Q: Which surface of the target, the Mu-like prophage protein gp16, does this 86-residue minibinder cover?

Target: MGMSLSADRRRALLGLAHKAAIDLGMDEQTRRMAQAAFAGHESLRDFSDEQLVAWCWELKRRGADIGIPAPAPLGGSGFGRPTPAQWATIERLVASLGLSDDGFRSFVKRTTGLDLPRFMTRADASKVITGLERWARSRGVDTRSKTRQAIEALMGDGDV

Starting binder: MSDKEVKKFFQRIFKKSYRLQKKYKVNKYVAEAFLTYIANFYIQALDLPESERKKFSEEKKKSLLKLLKKLIENAKKANKKKKKRQ

This is the structural model for those sequences.
């Protein structure tokens, strides 16, 4: 069990991405071109779960007036369970790192000793978030940072 | 292909794309996404063994130029429609 999207959550995020593009003033063709430029697909239906989550966060970063609701908690909610904010952060980081469900499970096991993420406590989730953030920074896997460095390298002086 | 050769390869595509997207006033969100897409292929190429880089880079260049042409055509259509309304 990992961070793949339920059908209901995927449908909600598809609608949110469409609304976000409209908020940013994209007509249909501009939206399709931006999506192709972002992930290689004109249609959101062809985005992976990770690409869709990343795209929603990218549109929000670009100024879309959208709220990305927290995902359903894997092991339920309540006392001792990760908070909605923690699950939202985990979802974003997993998507940013491009982790499969197996990759996320492996990371949780290495970080907490738990075989299944649904058993995480709030303290476990805090450790996982810290580790995911550190992983992204230490390996340059933070897509925005490594990509920013690449953009700067490609924009640098040269024949134009 | 060495690291330097990969950089030069994608830099030519990147700078051509940047120039043309400004010239034809491509939507800012599309333009930023496309430049990012080029940069990500550059990163991916560097992650490949040197013997595999040329085939990968040439394939992505074809895809990128095809998409760039589409983005430019779309921008031209959009700008013409704005002129007619005014």
């Amino acid at each position: 069990m990992g961070m793949s999207l339920s059908a209901d959550r995927r449908r909600a995020l598809l609608g949110l991405a469409h609304k976000a593009a409209i908020d940013l003033g994209m007509d249909e063709q501009t939206r399709r071109m931006a999506q192709a430029a972002f992930a290689g697909h004109e249609s959101l239906r062809d985005f992976s779960d990770e690409q869709l989550v990343a795209w929603c966060w990218e549109l929000k970063r670009r100024g879309a007036d959208i709220g990305i609701p927290a995902p359903a908690p894997l092991g339920g909610s309540g006392f001792g369970r990760p908070t909605p904010a923690q699950w939202a952060t985990i979802e974003r980081l997993v998507a940013s790192l491009g982790l499969s469900d197996d990759g996320f499970r492996s990371f949780v096991k290495r970080t907490t000793g738990l075989d299944l993420p649904r058993f995480m406590t709030r303290a476990d989730a805090s450790k996982v978030i810290t580790g995911l953030e550190r992983w992204a920074r230490s390996r340059g896997v933070d897509t925005r940072s490594k990509t920013r460095q690449a953009i700067e390298a490609l924009m640098g002086d040269g024949d134009v | 292909m060495s690291d330097k050769e990969v950089k030069k390869f994608f830099q030519r595509i990147f700078k051509k794309s940047y120039r043309l997207q400004k010239k034809y006033k491509v939507n800012k969100y599309v333009a930023e996404a496309f430049l990012t897409y080029i940069a990500n292929f550059y990163i991916q190429a560097l992650d490949l063994p040197e013997s595999e880089r040329k085939k990968f880079s040439e394939e992505k260049k074809k895809s990128l130029l095809k998409l760039l042409k589409k983005l430019i055509e779309n921008a031209k259509k959009a700008n013409k429609k704005k002129k007619k309304r005014q």

A: A mostly helical one, combining the target's stretch around Thr30, Met33 and Ala37 with its stretch from Lys146 to Met155. Nonpolar side chains dominate, with charged ones nearby. All structures and binding effects here are computed and would need testing by experiment.

Q: What does p.Thr36Val/p.Lys70His do to the binder?

A: Thr36, in the binder's second helix, only grazes the target. Lys70, in the third, lies against the target's Met33 and forms a salt bridge with its Glu42. The mutant is predicted to improve binding and becomes the running best. Val36 packs against the target's Ala37, while His70 hydrogen-bonds to its Asp27 and Gln29. Either the nonpolar contact or the new bonds could account for the gain.

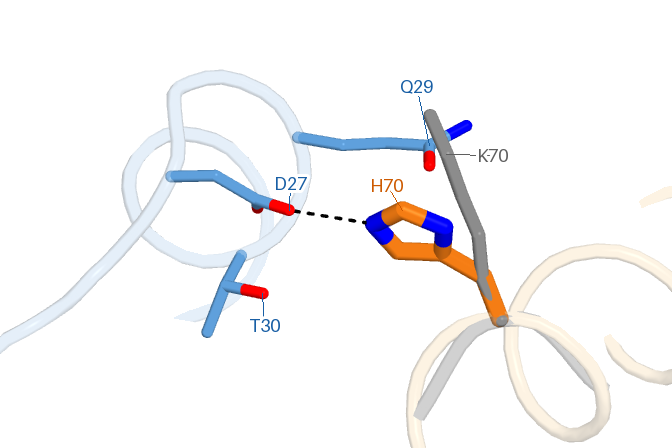
The site of p.Lys70His near the target's Asp27, Gln29 and Thr30, with the old binder overlaid on the new pose (old side chain gray, new orange, target residues blue). Dashes in these pictures mark polar contacts in a single prediction; the discussion ignores those that don't recur across predictions.

Q: And p.Phe14Tyr/p.Leu67Ala?

A: Phe14, in the first helix, rests on the target's Leu154 and Met155, and Leu67 on its Met33. Predicted binding is much weaker, with no reliable placement of the binder. Adding a hydroxyl at one greasy contact or trimming the other could be responsible.

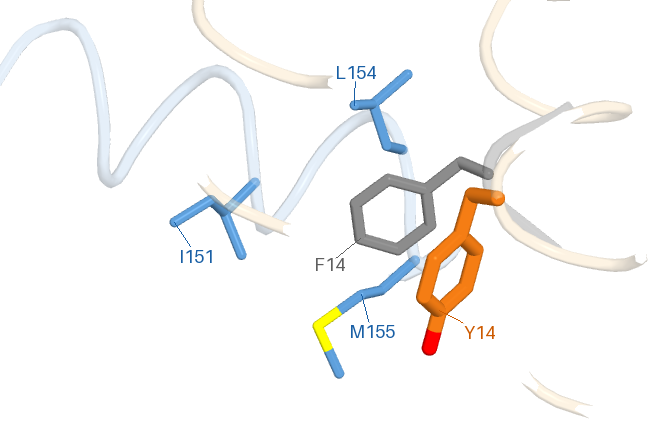
p.Phe14Tyr beside the target's Ile151, Leu154 and Met155.

Q: What about p.Tyr37Gln/p.Ala39Leu?

A: Tyr37 covers the target's Met33 and Ala36, and Ala39 meets its Ala150. The pair is predicted to diminish binding sharply, leaving the pose uncertain. Losing the broad aromatic ring may be the cost, though leucine could contribute.

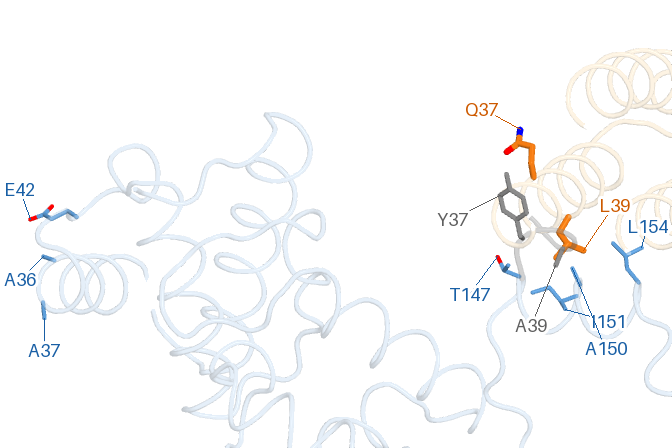
p.Tyr37Gln/p.Ala39Leu with the target's Ala36, Ala37, Ala150 and neighbors.

Q: How does p.Val36Thr/p.His70Tyr fare?

A: Val36 touches the target's Ala37, and His70 bonds to its Asp27 and Gln29. This mutant is predicted to impair binding, so both stay. The binder shifts, Thr36 makes only glancing contact, and Tyr70 turns to the target's Met33 and Glu42, hydrogen-bonding to the latter. Either lost interaction may matter.

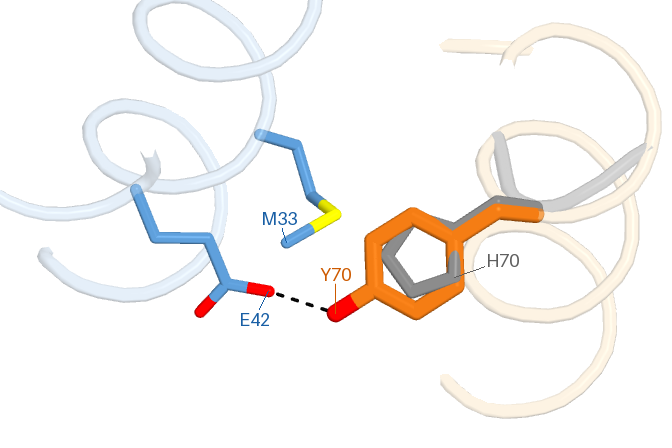
p.His70Tyr near the target's Met33 and Glu42, with the old binder overlaid on the new pose.

Q: What happens with p.Phe14Glu/p.Asn40Gln?

A: Phe14 sits on the target's Leu154 and Met155, while Asn40 hydrogen-bonds to its Thr147. Predicted binding is far weaker, and no dependable pose emerges. A charge probably suits that nonpolar patch poorly, and the longer amide may also miss its partner.

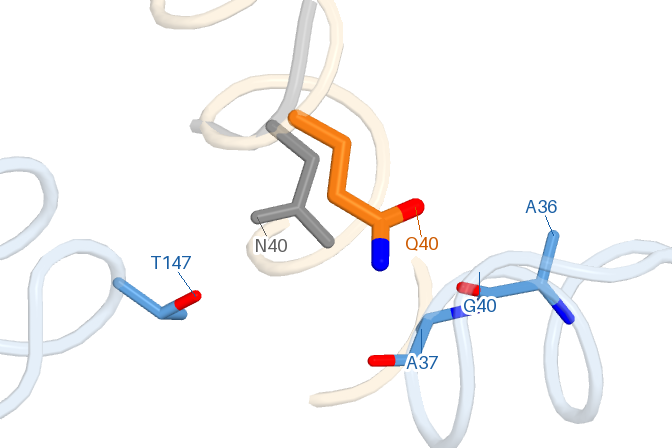
p.Asn40Gln near the target's Ala37 and Thr147, with the mutant overlaid on the earlier pose.

Q: And p.Lys15Asp/p.Leu71Lys?

A: Lys15 touches the target's Val160, and Leu71 its Thr30. Together the replacements are predicted to impair binding severely, and the binder's position becomes doubtful. Aspartate might be repelled by the target's acidic tail, or lysine might spoil the leucine's packing.

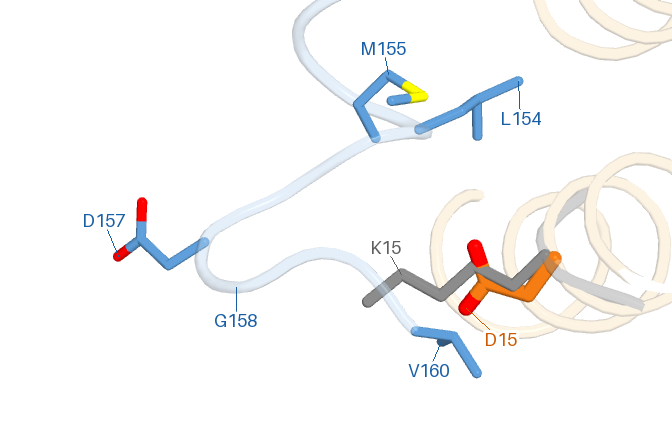
p.Lys15Asp near the target's Asp157 and Val160, with the mutant overlaid on the earlier pose.

Q: What comes of p.Gln11Arg/p.Ala33Ser?

A: Gln11 hydrogen-bonds to the target's backbone at Ala153 and Leu154 and leans on that leucine. The binder's Ala33 meets the target's Met33 and Ala34. This mutant is predicted to boost binding and becomes the running best. Arg11 keeps the Ala153 bond and Leu154 packing, and Ser33 keeps alanine's partners. These contacts don't explain the gain, although arginine's charge may suit the target's acidic tail.

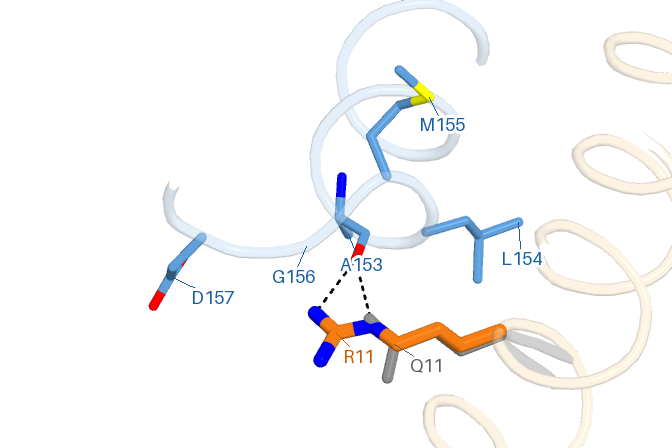
p.Gln11Arg beside the target's Ala153, Leu154 and Asp157.

Q: What about p.Glu32Trp/p.Ala39Trp?

A: Glu32 forms a salt bridge with the target's Arg62, while Ala39 now only brushes its Ala150, Ile151 and Leu154. Predicted binding is essentially unchanged, and the running best stands. Trp39 packs against all three, and Trp32 against the target's Arg148 and Ile151. The extra packing may merely offset the loss of the salt bridge and Arg11's backbone bond. Position 39 apparently can accommodate bulk.

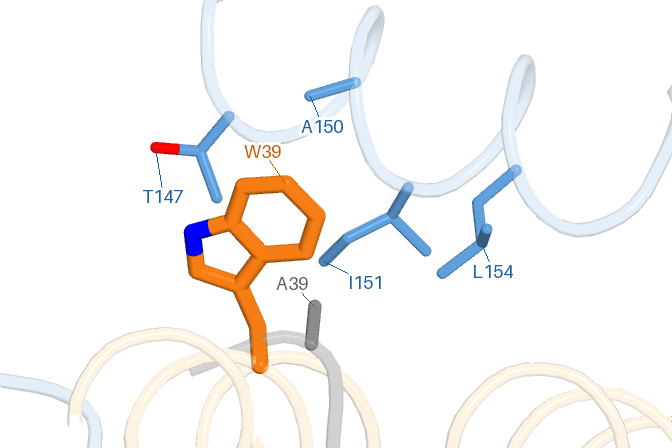
p.Ala39Trp beside the target's Ala150, Ile151 and Leu154.

Q: What does p.Leu67Ser do?

A: Leu67 lies against the target's Met33. Its replacement is predicted to diminish binding greatly. Ser67 hydrogen-bonds to the target's Asp27, but the binder's Ser33 also loses touch with that methionine. A small polar group seemingly cannot substitute for leucine's nonpolar bulk, which could also explain the earlier mutant containing Ala67.

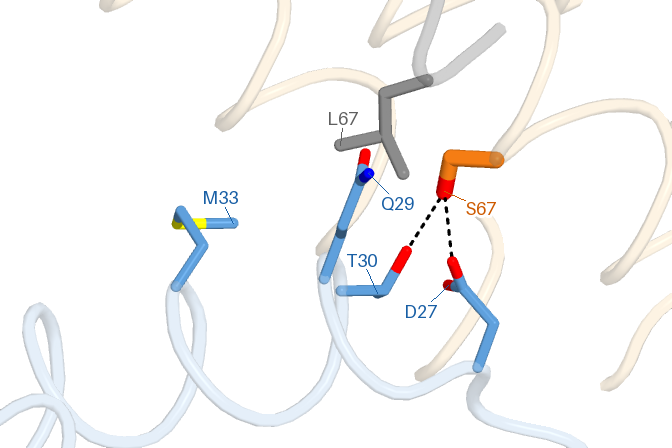
p.Leu67Ser with the target's Asp27, Gln29, Thr30 and Met33.

Q: And p.Asn40Ser/p.Leu67Gly?

A: Asn40 supplies the hydrogen bond to the target's Thr147, and Leu67 the contact with its Met33. Predicted binding is much weaker, without a trustworthy pose. Glycine removes the packing side chain and tends to destabilize helices, which could suffice, so serine's effect is unclear.

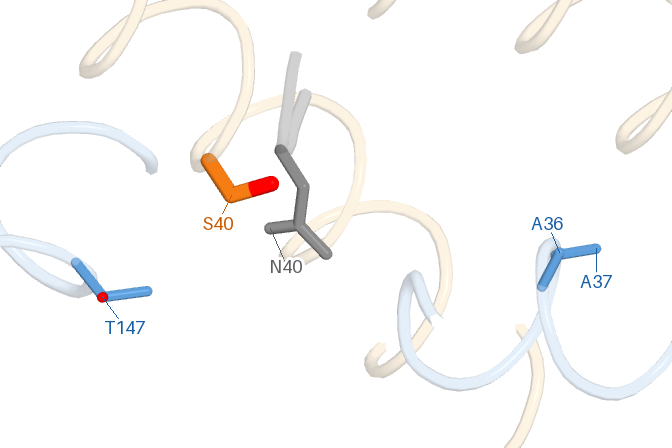
p.Asn40Ser near the target's Ala36, Ala37 and Thr147.

Q: How about p.Glu32Leu/p.Phe34Ile?

A: Glu32 pairs with the target's Arg62, and Phe34 presses on its Met33. The mutant is predicted to impair binding heavily, and its placement is unresolved. Since the Trp32 mutant manages without that salt bridge, suspicion leans toward the lost phenylalanine ring, though neither replacement is isolated.

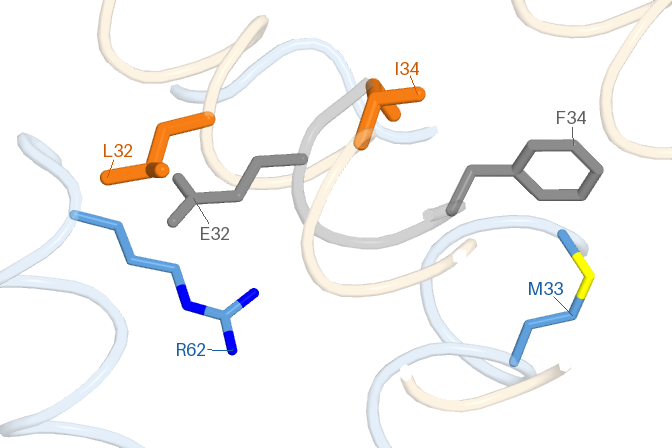
p.Glu32Leu/p.Phe34Ile with the target's Met33 and Arg62.

Q: What follows from p.Tyr29Lys/p.Ser33Met?

A: Tyr29 nestles among the target's Met26, Trp55, Glu58 and Arg62, and Ser33 sits against its Met33 and Ala34. Predicted binding is far weaker. Lys29 finds no stable partner, the binder's new Met33 only skims the target's Arg62, and His70 loses its bond to the target's Asp27. Lysine may be a poor substitute for the ring, or methionine too large for a close approach.

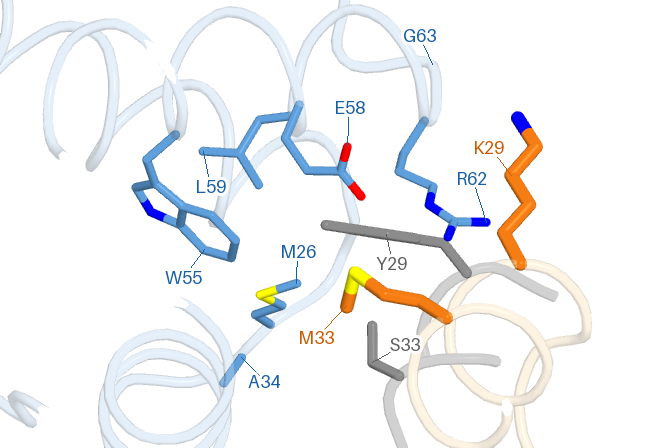
p.Tyr29Lys/p.Ser33Met amid the target's Met26, Ala34, Trp55, Glu58 and Arg62.

Q: And p.Arg11Met/p.Tyr37Leu?

A: Arg11 bonds to the target's Ala153 backbone and touches its Leu154, while Tyr37 spans its Met33 and Ala36. These replacements are predicted to diminish binding. Met11 retains the packing but not the bond, and Leu37 scarcely reaches the target's Met33. Nonpolar character alone seems insufficient at one or both positions.

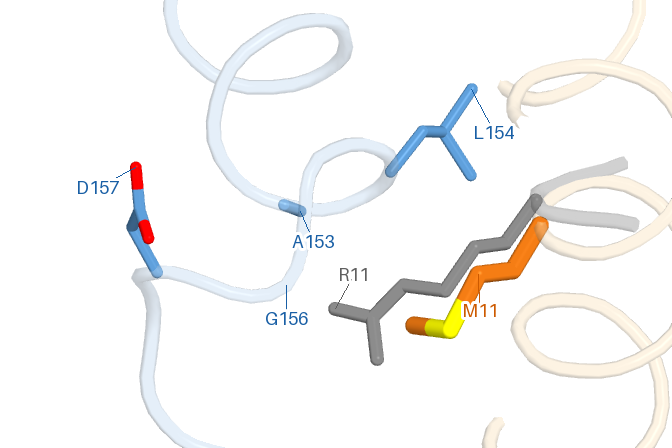
p.Arg11Met beside the target's Ala153, Leu154 and Asp157.

Q: What does p.His70Tyr do by itself?

A: His70 hydrogen-bonds to the target's Asp27 and touches its Gln29. Predicted binding is weaker with tyrosine, so histidine remains. Tyr70 again goes to the target's Met33 and Glu42, much like the original lysine, and the pose shifts. The binder's Ser33 and Phe34 come away from that methionine, suggesting that histidine supports a better seating of the second helix.

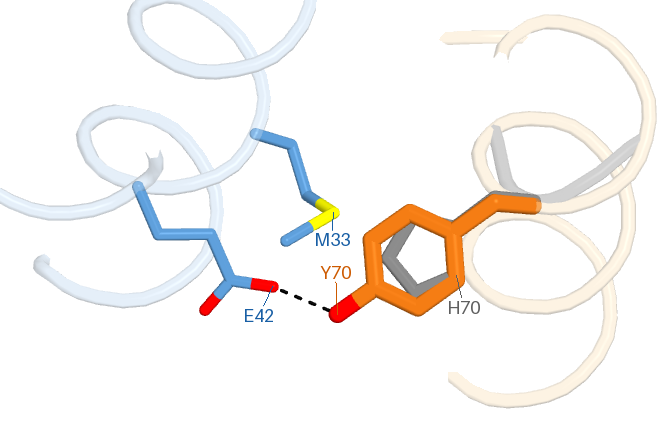
p.His70Tyr with the target's Met33 and Glu42, the old binder overlaid on the new pose.

Q: What about p.Asp47Glu?

A: Asp47, in the second helix, has no lasting contact with the target. The replacement is predicted to improve binding, giving a new running best. Glu47 forms a salt bridge with the target's Lys146, probably because the extra methylene brings its charge within reach. The target's Arg62 also trades its bridge to Glu32 for a hydrogen bond with Ser33.

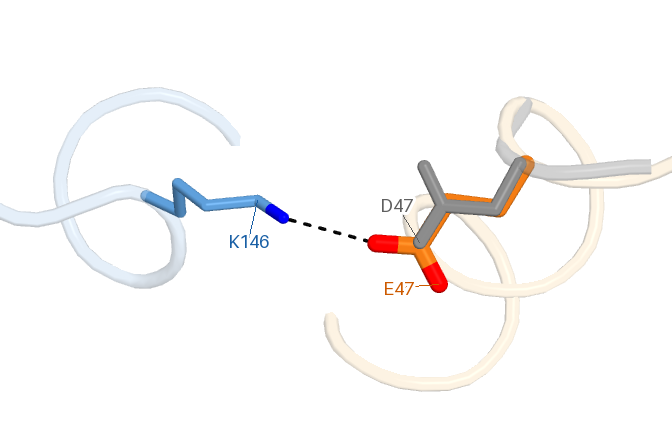
p.Asp47Glu beside the target's Lys146.

Q: And p.Lys7Leu/p.Val30Ile?

A: Lys7 touches the target's Ala153, and Val30 its Thr30. Predicted binding stays about level, so neither replacement is kept. Both contacts persist, and Ile30 also reaches the target's Met26, while the binder's Ala39 leaves the target's Ala150. These sites seem to tolerate such nonpolar swaps without net benefit.

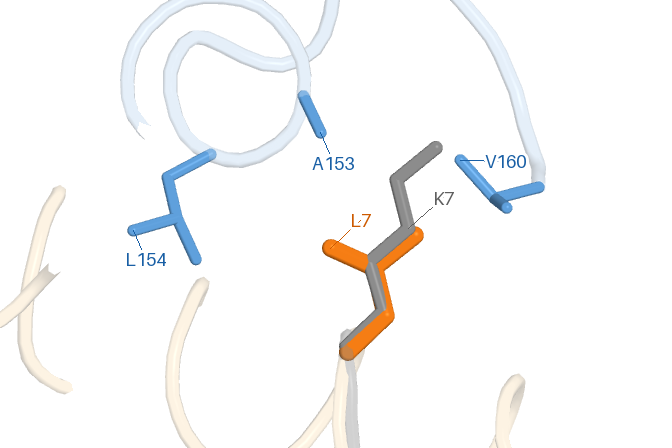
p.Lys7Leu near the target's Ala153, Leu154 and Val160.

Q: Which design is best overall?

A: The one carrying p.Gln11Arg/p.Ala33Ser/p.Thr36Val/p.Asp47Glu/p.Lys70His. Its predicted binding is much stronger than the starting binder's, and its interface is modelled with confidence. In it, Arg11 forms a salt bridge with the target's Asp159.

Final binder: MSDKEVKKFFRRIFKKSYRLQKKYKVNKYVAESFLVYIANFYIQALELPESERKKFSEEKKKSLLKLLKHLIENAKKANKKKKKRQ

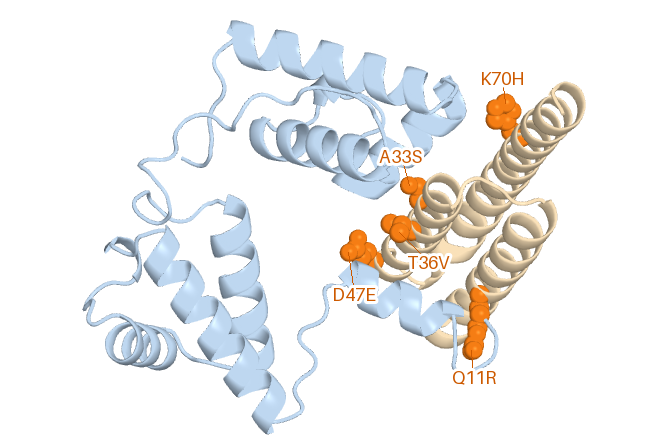
The whole final complex, with the target pale blue, the binder pale orange and side chains that differ from the start as orange spheres.

Q: So what does this target want from a binder?

A: The predictions favor nonpolar cover for both stretches: the binder's Phe34, Tyr37 and Leu67 on the target's Met33, Val36 on its Ala37, and Phe14 on its Leu154 and Met155. They also favor Tyr29 against the target's Arg62 and a small residue at binder position 33. Polar partners complete the fit: His70 for the target's Asp27, Glu47 for its Lys146, Asn40 for its Thr147 and Arg11 for its acidic tail.

The clearest evidence, from single replacements, supports leucine over serine at 67, histidine over tyrosine at 70 and glutamate over aspartate at 47. The other preferences rest on paired replacements and are less certain. The predictions argue against shrinking Leu67, giving up the interface's aromatic rings or putting charges on its nonpolar contacts, while added hydrophobic bulk at 32 and 39 brings no expected gain.